# Designing a minibinder for a MarR family regulator

The target is a putative MarR family transcriptional regulator from Actinomycetes: MDVNPADGIADQLELMTRRQQQFERHLADSLSVDPAGLAAMEHLMREGQATPTELARQLTISTAAMTLVLDRLQAAGHVSRHPHPTDRRKVVIIPAADSVTSAEGLVTPLIVGVERVVGALNPQEQQVVSTFLSQLLSVYDEVLSQADAPHGDDPVRH

The starting design is a 92-residue minibinder: SEAEKALEKLTSAFKFAIRILEDGDDDDDDDDDDDDDDDDANEVYYEMSFVFYEAREYVKENPGDPDVDILRRRARKYHRIFLAALARKRRQ

Predicted starting complex, target first:
């Protein structure tokens, strides 16, 4: 019985998506946050800080809804509000150091494990994988831009 | 160029922050400054939050600058390394 490797790749991508969802649920449970709170925390941990307007745009919810999410996160000790460094009419949201380090402790084993897998590839193999992933990301970007016509000026998606 | 200046600022701030996090728990000090280490780590955390924010804002404001890709990649890499160093410090 011969299985064409191309036939299995789509199944593996689907399974990786399911594993990522399972990992995100694990993070949400460990931080005691709901899905909107997790999404906000993930953005904040990735970017370091954000304004409420930036977070609302990223999560595709209203600014009013984002304020409620941020109120819950702040009450739980996950974020704090600070004056914006160049525009004192704005505030920035910064994740609490304890929350960041707790989440980093959960994320680091995954990052280290992935780096080990990538490091076992020679440079040529790494280039093939990198090109493949870049092309997949472009497919997602194209499909998502067609489905969501109102977005015009968003930064490059991850 | 402006992107090169932004990259130098980011790199200098990152190196200083890492030195503070890693030097604050040196074993053998006779000084009495025992509680300053936690304050230093918190201060470094908030300062670097603004440094990473500035780098991100520059990248967002300058999408056509070819040097922006280098800045974007370095900011992401340094942020990950910084958070790992912060996590190690807090376990002590």
């Amino acid at each position: 019985m011969d299985v064409n490797p191309a036939d299995g790749i789509a199944d593996q991508l689907e399974l990786m998506t399911r594993r990522q969802q399972q990992f995100e649920r694990h993070l949400a449970d460990s931080l005691s946050v709901d899905p909107a709170g997790l999404a906000a925390m993930e953005h904040l941990m990735r970017e370091g800080q954000a304004t409420p307007t930036e977070l609302a745009r990223q999560l595709t919810i209203s600014t009013a809804a984002m304020t409620l999410v941020l109120d819950r996160l702040q009450a739980a000790g996950h974020v704090s509000r600070h004056p914006h460094p160049t525009d004192r009419r704005k505030v920035v949201i910064i994740p609490a150091a304890d929350s960041v380090t707790s989440a980093e402790g959960l994320v680091t084993p995954l990052i280290v494990g992935v780096e080990r897998v990538v490091g076992a590839l020679n440079p040529q193999e790494q280039q093939v994988v990198s090109t493949f992933l870049s092309q997949l990301l472009s497919v997602y970007d194209e499909v998502l831009s067609q489905a969501d016509a109102p977005h015009g000026d968003d930064p490059v998606r991850h | 160029s402006e992107a090169e200046k932004a990259l130098e600022k980011l790199t200098s701030a990152f190196k200083f922050a890492i030195r503070i996090l890693e030097d604050g728990d040196d074993d053998d000090d006779d000084d009495d400054d025992d509680d300053d280490d936690d304050d230093d780590a918190n201060e470094v955390y908030y300062e670097m939050s603004f440094v990473f924010y500035e780098a991100r804002e520059y990248v967002k404001e300058n999408p056509g600058d070819p040097d922006v890709d280098i800045l974007r990649r370095r900011a992401r890499k340094y942020h990950r390394i910084f958070l790992a160093a912060l996590a190690r410090k807090r376990r002590q």

The site spans the target's strands and loops around His82, Pro85, Val92 and Ile94, a loop carrying Gln49, and helical stretches around Glu47, Glu54 and Thr101. The binder meets it with its second and third helices. All structures and binding outcomes described here are computed, not measured.

Mutations are always in the binder. Each variant is built from and compared with the working design, the best one so far.

## Variant 1

Problem: Suppose the starting design acquires alanine 6 to leucine, aspartate 32 to leucine and tyrosine 53 to phenylalanine. Which way does predicted binding move?

Solution: Probably nowhere; predicted binding stays about flat. Binder positions 6 and 32 have no lasting contact with the target. Without its hydroxyl, residue 53 gives up a hydrogen bond and packing with target His84, keeps Gln49, and gains Pro85 and Val92. These changes may offset each other. The starting design remains the working design.

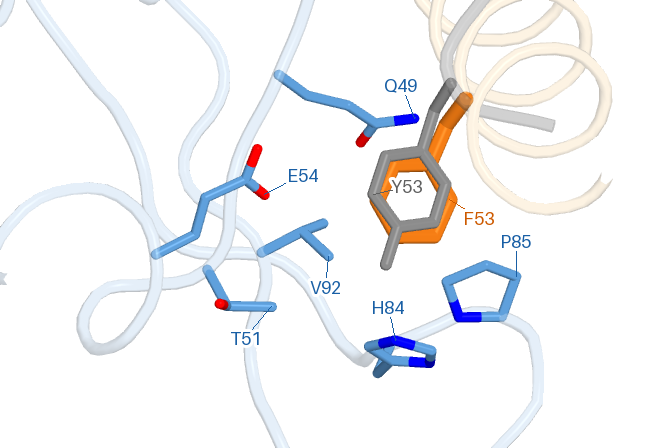
Tyrosine 53 (gray) to phenylalanine (orange), with target residues including Gln49, His84, Pro85 and Val92 in blue. The close-ups each come from a single predicted structure, whose polar contacts are dashed; the description keeps to bonds found in a majority of the models.

## Variant 2

Problem: Classify tyrosine 46 to valine, phenylalanine 50 to leucine and tyrosine 58 to histidine by their predicted joint effect: stronger binder, weaker binder or no change?

Solution: A stronger binder is predicted. Binder Val46 keeps target His82 but releases Ile94. Binder Leu50 holds target Val92 and Ile94 while trading Gln49 and Pro85 for His82. Position 58 stays off the interface.

Binder Tyr53 now reaches target Pro85 and Val92, and the backbone of binder Ser49 hydrogen-bonds to target Gln49. Smaller side chains may let the helix settle better against the strands, though no single mutation can be credited. All three carry forward.

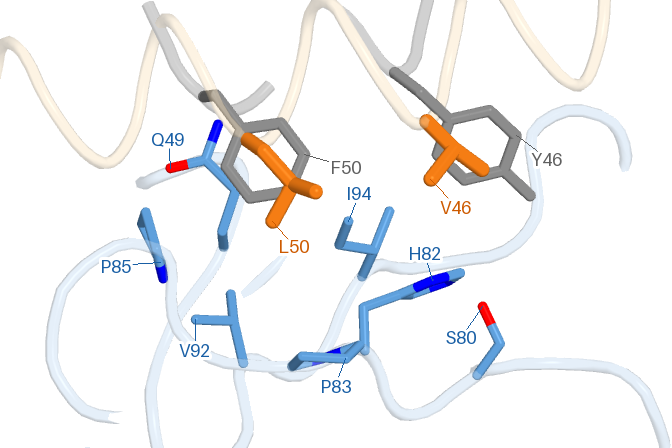
Phenylalanine 50 to leucine and tyrosine 46 to valine, with target His82, Val92 and Ile94.

## Variant 3

Problem: What happens to computed affinity with glutamate 54 to serine, arginine 56 to phenylalanine and arginine 90 to methionine?

Solution: Predicted affinity falls. Binder Arg56 forms salt bridges with target Glu47 and Glu54 and hydrogen-bonds to the backbone of Glu47 and Gln49. Phenylalanine can do neither and finds no stable partner, a plausible source of the loss. Residue 90 also exchanges target Ala97 and a salt bridge with Asp98 for Thr101, while binder residue 54 only grazes target Pro85 in either form. The working design stands.

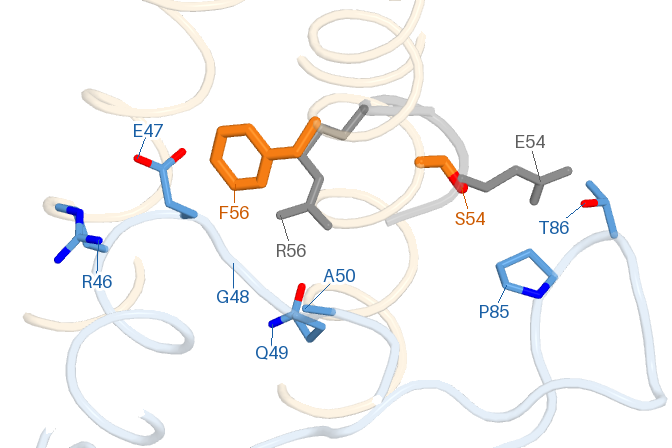
Arginine 56 to phenylalanine and glutamate 54 to serine, with target Glu47, Gln49 and Pro85.

## Variant 4

Problem: Consider phenylalanine 52 to serine with tyrosine 53 to leucine. Is the pair worth making?

Solution: Probably not; binding is predicted to fall sharply. In the working design, Phe52 brushes target Gln49, while binder Tyr53 lies against target Gln49, His84, Pro85 and Val92 and hydrogen-bonds to His84. The variant cannot be placed reliably on the target, so its contacts are unknown. Removing both rings may cost interface packing or support for the helix. Neither mutation is kept.

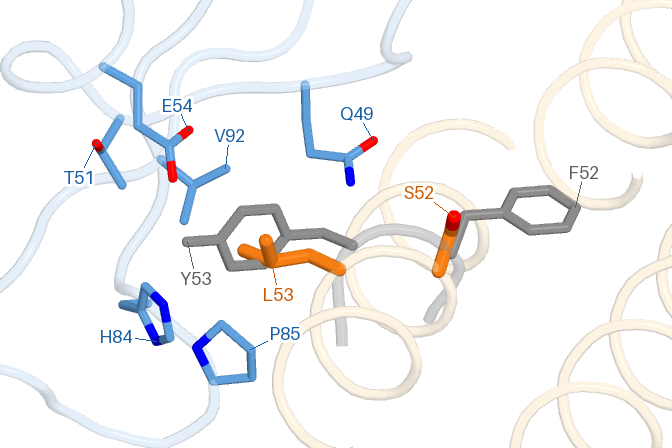
Tyrosine 53 to leucine and phenylalanine 52 to serine, with target Gln49, His84 and Pro85.

## Variant 5

Problem: Are tyrosine 45 to threonine, tyrosine 53 to aspartate and arginine 90 to histidine together expected to weaken binding?

Solution: Yes, much weaker binding is predicted, and no dependable bound arrangement emerges. Binder Tyr45 ordinarily covers target Ile94 through Ala97 and hydrogen-bonds to the Pro95 backbone, while binder Arg90 pairs with target Asp98. Aspartate at 53 would put a charge where a ring meets nonpolar target Pro85 and Val92. Any of these changes could contribute, and all are discarded.

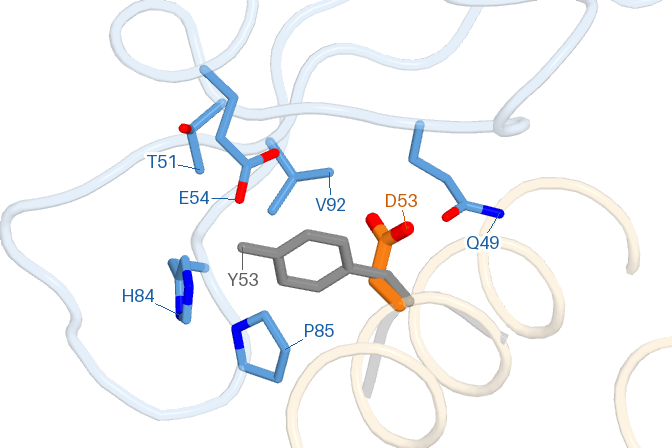
Tyrosine 53 to aspartate, overlaid on the earlier design's pose, with target His84, Pro85 and Val92.

## Variant 6

Problem: Does tyrosine 53 to phenylalanine, on its own, favor or disfavor modelled binding?

Solution: It favors predicted binding. The ring loses its hydrogen bond to target His84 but still rests against Gln49, His84, Pro85 and Val92, and adds Thr51. Better packing seems to outweigh both that loss and the loss of binder Lys60's salt bridge to target Glu54. Variant 1 includes this mutation without a gain, so its value may depend on neighbors such as binder residues 46 and 50. Phe53 joins the working design.

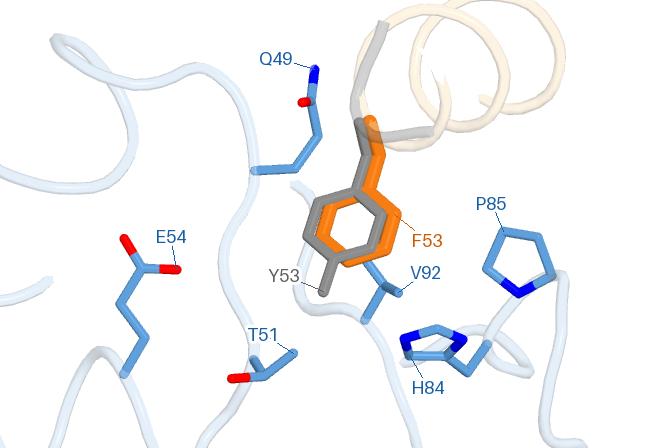
Tyrosine 53 to phenylalanine, with target Gln49, Thr51, His84, Pro85 and Val92.

## Variant 7

Problem: If the working design acquires phenylalanine 53 to tryptophan and glutamate 54 to aspartate, which way is binding expected to move?

Solution: Steeply downward, by prediction. Beforehand, binder Phe53 fills the patch around target His84, and binder Glu54 leans on target Pro85. Afterward, the binder's placement is too uncertain to read contacts. Tryptophan may be too bulky, although aspartate is also shorter than glutamate and less suited to a helix. Both mutations are dropped.

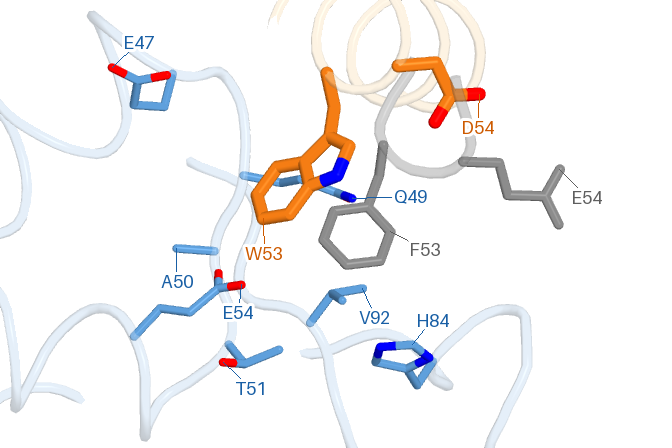
Phenylalanine 53 to tryptophan and glutamate 54 to aspartate, with target Gln49, Thr51 and His84.

## Variant 8

Problem: Sort histidine 79 to phenylalanine by its predicted effect: stronger binder, weaker binder or no change.

Solution: A far weaker binder is predicted. Binder His79 only skims target Gly48, and phenylalanine makes no persistent contact. Binder Ser49 loses its hydrogen bond to target Gln49, yet binder Lys60 and Ala87 gain contacts with target Glu54 and Thr101, respectively. These shifts do not explain so large a drop. His79 stays.

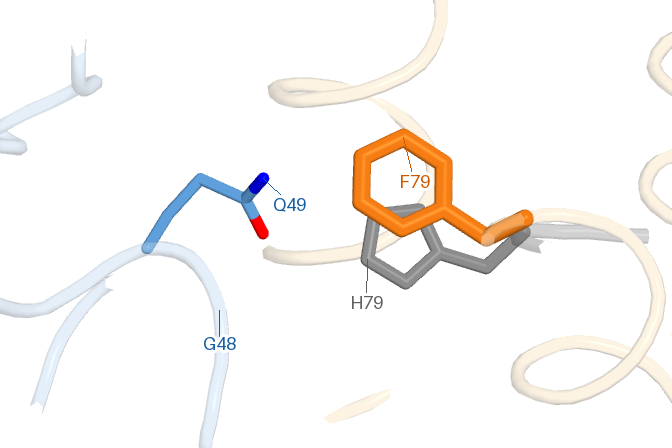
Histidine 79 to phenylalanine, with target Gly48 and Gln49.

## Variant 9

Problem: How does predicted affinity respond when aspartate 32 to leucine is introduced?

Solution: Computed affinity holds about steady. Residue 32 sits in an acidic binder loop, and neither side chain engages the target, which probably explains why the lost charge matters little. The working design is unchanged.

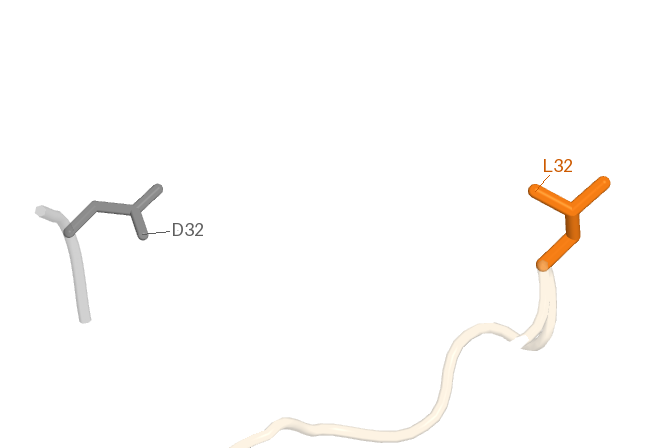
Aspartate 32 to leucine, with the old binder overlaid on the new pose and no target residue near enough to draw.

## Variant 10

Problem: Is it worth combining tyrosine 45 to histidine, alanine 87 to valine and arginine 90 to methionine?

Solution: Probably, yes; a gain in binding is predicted. Binder His45 covers less surface than tyrosine but retains target Ile94, Ala97 and the hydrogen bond to the Pro95 backbone. On the third helix, Val87 presses against target Thr101 and Glu104, where alanine scarcely reaches Thr101. Binder Met90 keeps target Ala97 and replaces the Asp98 salt bridge with packing along Asp98 and Thr101.

A closer fit to this target helix may explain the gain, but the contributions are not separated. All three carry forward.

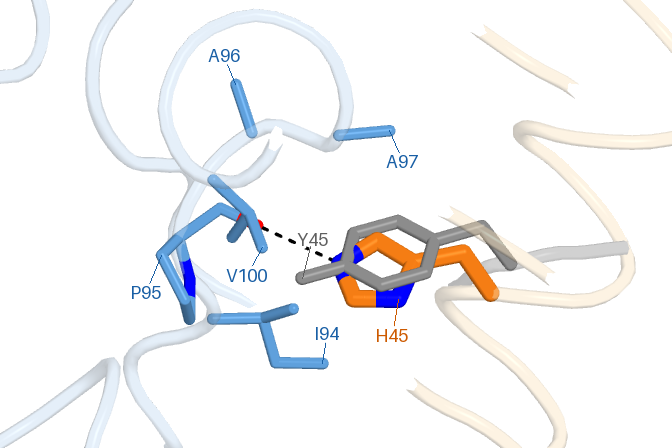
Tyrosine 45 to histidine, with target Ile94, Pro95 and Ala97.

## Variant 11

Problem: Is weaker binding predicted for serine 49 to phenylalanine, valine 87 to leucine and arginine 91 to lysine together?

Solution: Yes, far weaker binding is predicted. In the working design, little Ser49 sits against target Ile94, and binder Val87 and Arg91 meet target Thr101. The variant has no trustworthy placement, so crowding by the larger residues at 49 or 87 is only an inference. None of the mutations is retained.

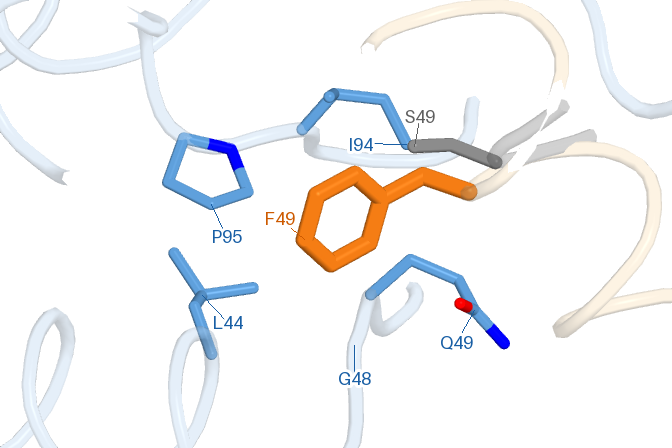
Serine 49 to phenylalanine, with target Gly48, Gln49 and Ile94.

## Variant 12

Problem: Comment on whether phenylalanine 53 to leucine, leucine 83 to alanine and leucine 86 to isoleucine together favor or disfavor predicted binding.

Solution: They strongly disfavor modelled binding. Binder Leu53 keeps most of the ring's partners but loses target Thr51. Residue 83 gives up its faint contact with target Met45 and Val100, and residue 86 goes from resting on target Ala97 to grazing Ala97 and Thr101. Thinner packing on both helices may add up to the loss. The working design stands.

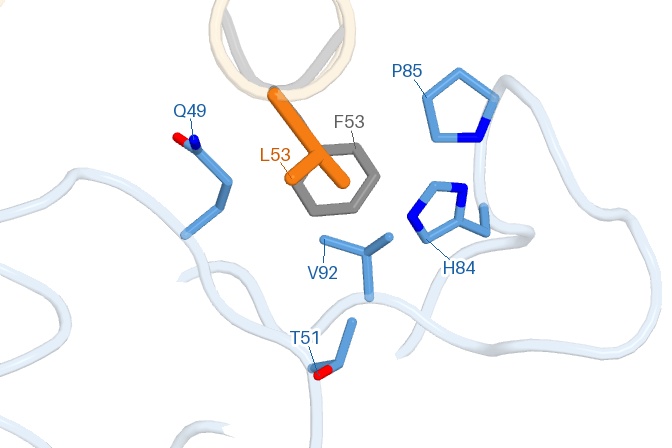
Phenylalanine 53 to leucine, with target Thr51, His84, Pro85 and Val92.

## Variant 13

Problem: Suppose the working design takes on valine 68 to alanine and leucine 83 to arginine. Where does computed binding go?

Solution: Upward, according to the prediction. Binder residue 68 makes no lasting target contact in either form. Where leucine hardly reaches the target, Arg83 lies along target Met45, Val100 and Glu104, hydrogen-bonds to the Met45 backbone and forms a salt bridge with Glu104. Its long stem and charged tip seem well matched to this mixed surface, although the mutation is not tested alone. Both carry forward.

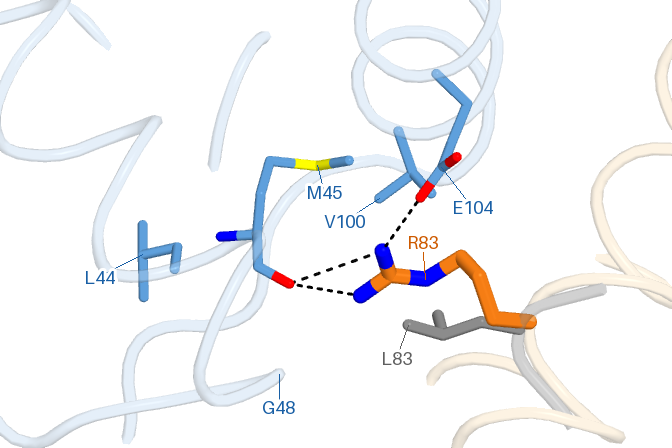
Leucine 83 to arginine, with target Met45, Val100 and Glu104.

## Variant 14

Problem: Is phenylalanine 53 to tryptophan with glutamate 54 to methionine predicted to give a stronger binder, a weaker binder or no change?

Solution: A much weaker binder is predicted. Binder Trp53 touches the same target residues as phenylalanine, and binder residue 54 still meets target Pro85, so the contacts leave the drop unexplained. Together with variant 7, this suggests that tryptophan fits poorly, but both variants also alter position 54. Neither mutation is kept.

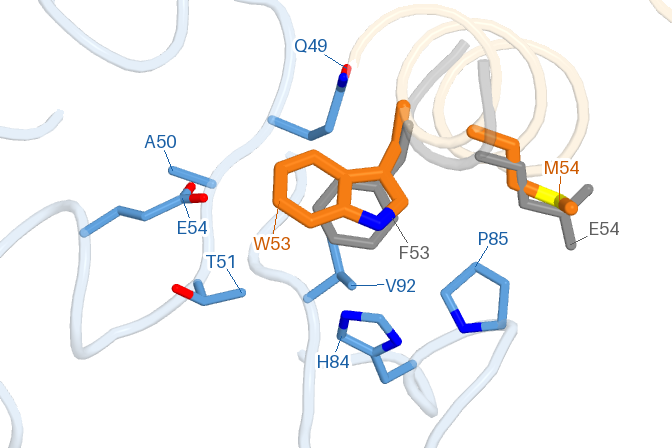
Phenylalanine 53 to tryptophan and glutamate 54 to methionine, with target Thr51, His84 and Pro85.

## Variant 15

Problem: What happens to modelled affinity with arginine 83 to leucine and methionine 90 to lysine?

Solution: Predicted affinity falls. Binder Leu83 still touches target Glu104 but loses the salt bridge and the contacts with Met45 and Val100. Binder Lys90 keeps target Ala97 and Thr101 and forms a salt bridge with Asp98, while binder Leu86 gains target Thr101. These additions apparently fail to replace arginine's contribution, though lysine may carry its own cost. The working design is retained.

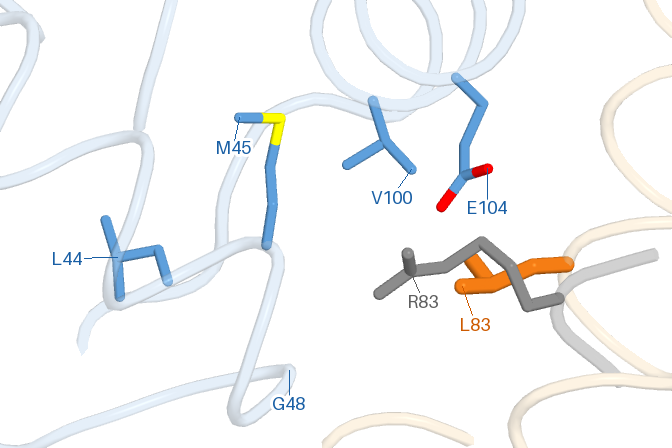
Arginine 83 to leucine, with target Met45, Val100 and Glu104.

## The resulting design

The best design overall is variant 13, which also carries the mutations of variants 2, 6 and 10. It is predicted to bind far better than the starting design, and its interface is modelled with confidence.

Its sequence is: SEAEKALEKLTSAFKFAIRILEDGDDDDDDDDDDDDDDDDANEVHVEMSLVFFEAREHVKENPGDPDADILRRRARKYHRIFRAALVRKMRQ

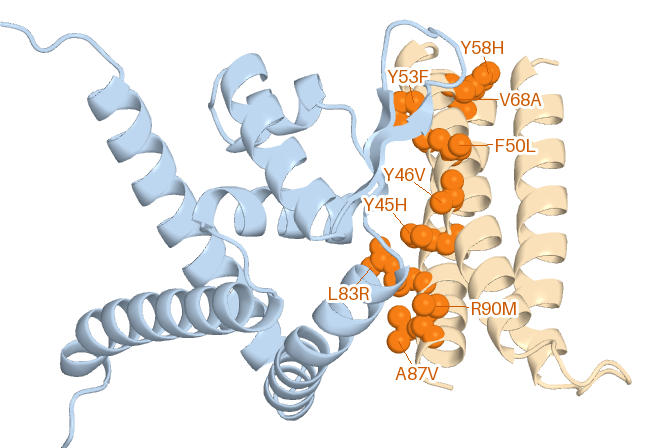
The whole final complex, with the target pale blue, the binder pale orange and side chains that differ from the start as orange spheres.

## What this target wants from a binder

On the binder's second helix, the predictions favor phenylalanine at 53, set among target Gln49, Thr51, His84, Pro85 and Val92. They also favor, as a group, modest nonpolar residues at 46 and 50, a small residue at 49, and a ring at 45 that can hydrogen-bond to the target backbone. Arginine at 56 complements the acidic patch at target Glu54.

On the third helix, they favor arginine at 83, reaching target Met45 and Glu104, with Leu86, Val87 and Met90 of the binder lining the target helix around Ala97 and Thr101.

The predictions argue against phenylalanine at 79, for reasons the contacts do not reveal. Less certainly, because these mutations come in combinations, they also argue against tryptophan, leucine or aspartate at 53, bulk at 49, and removing the arginine at 56 or 83.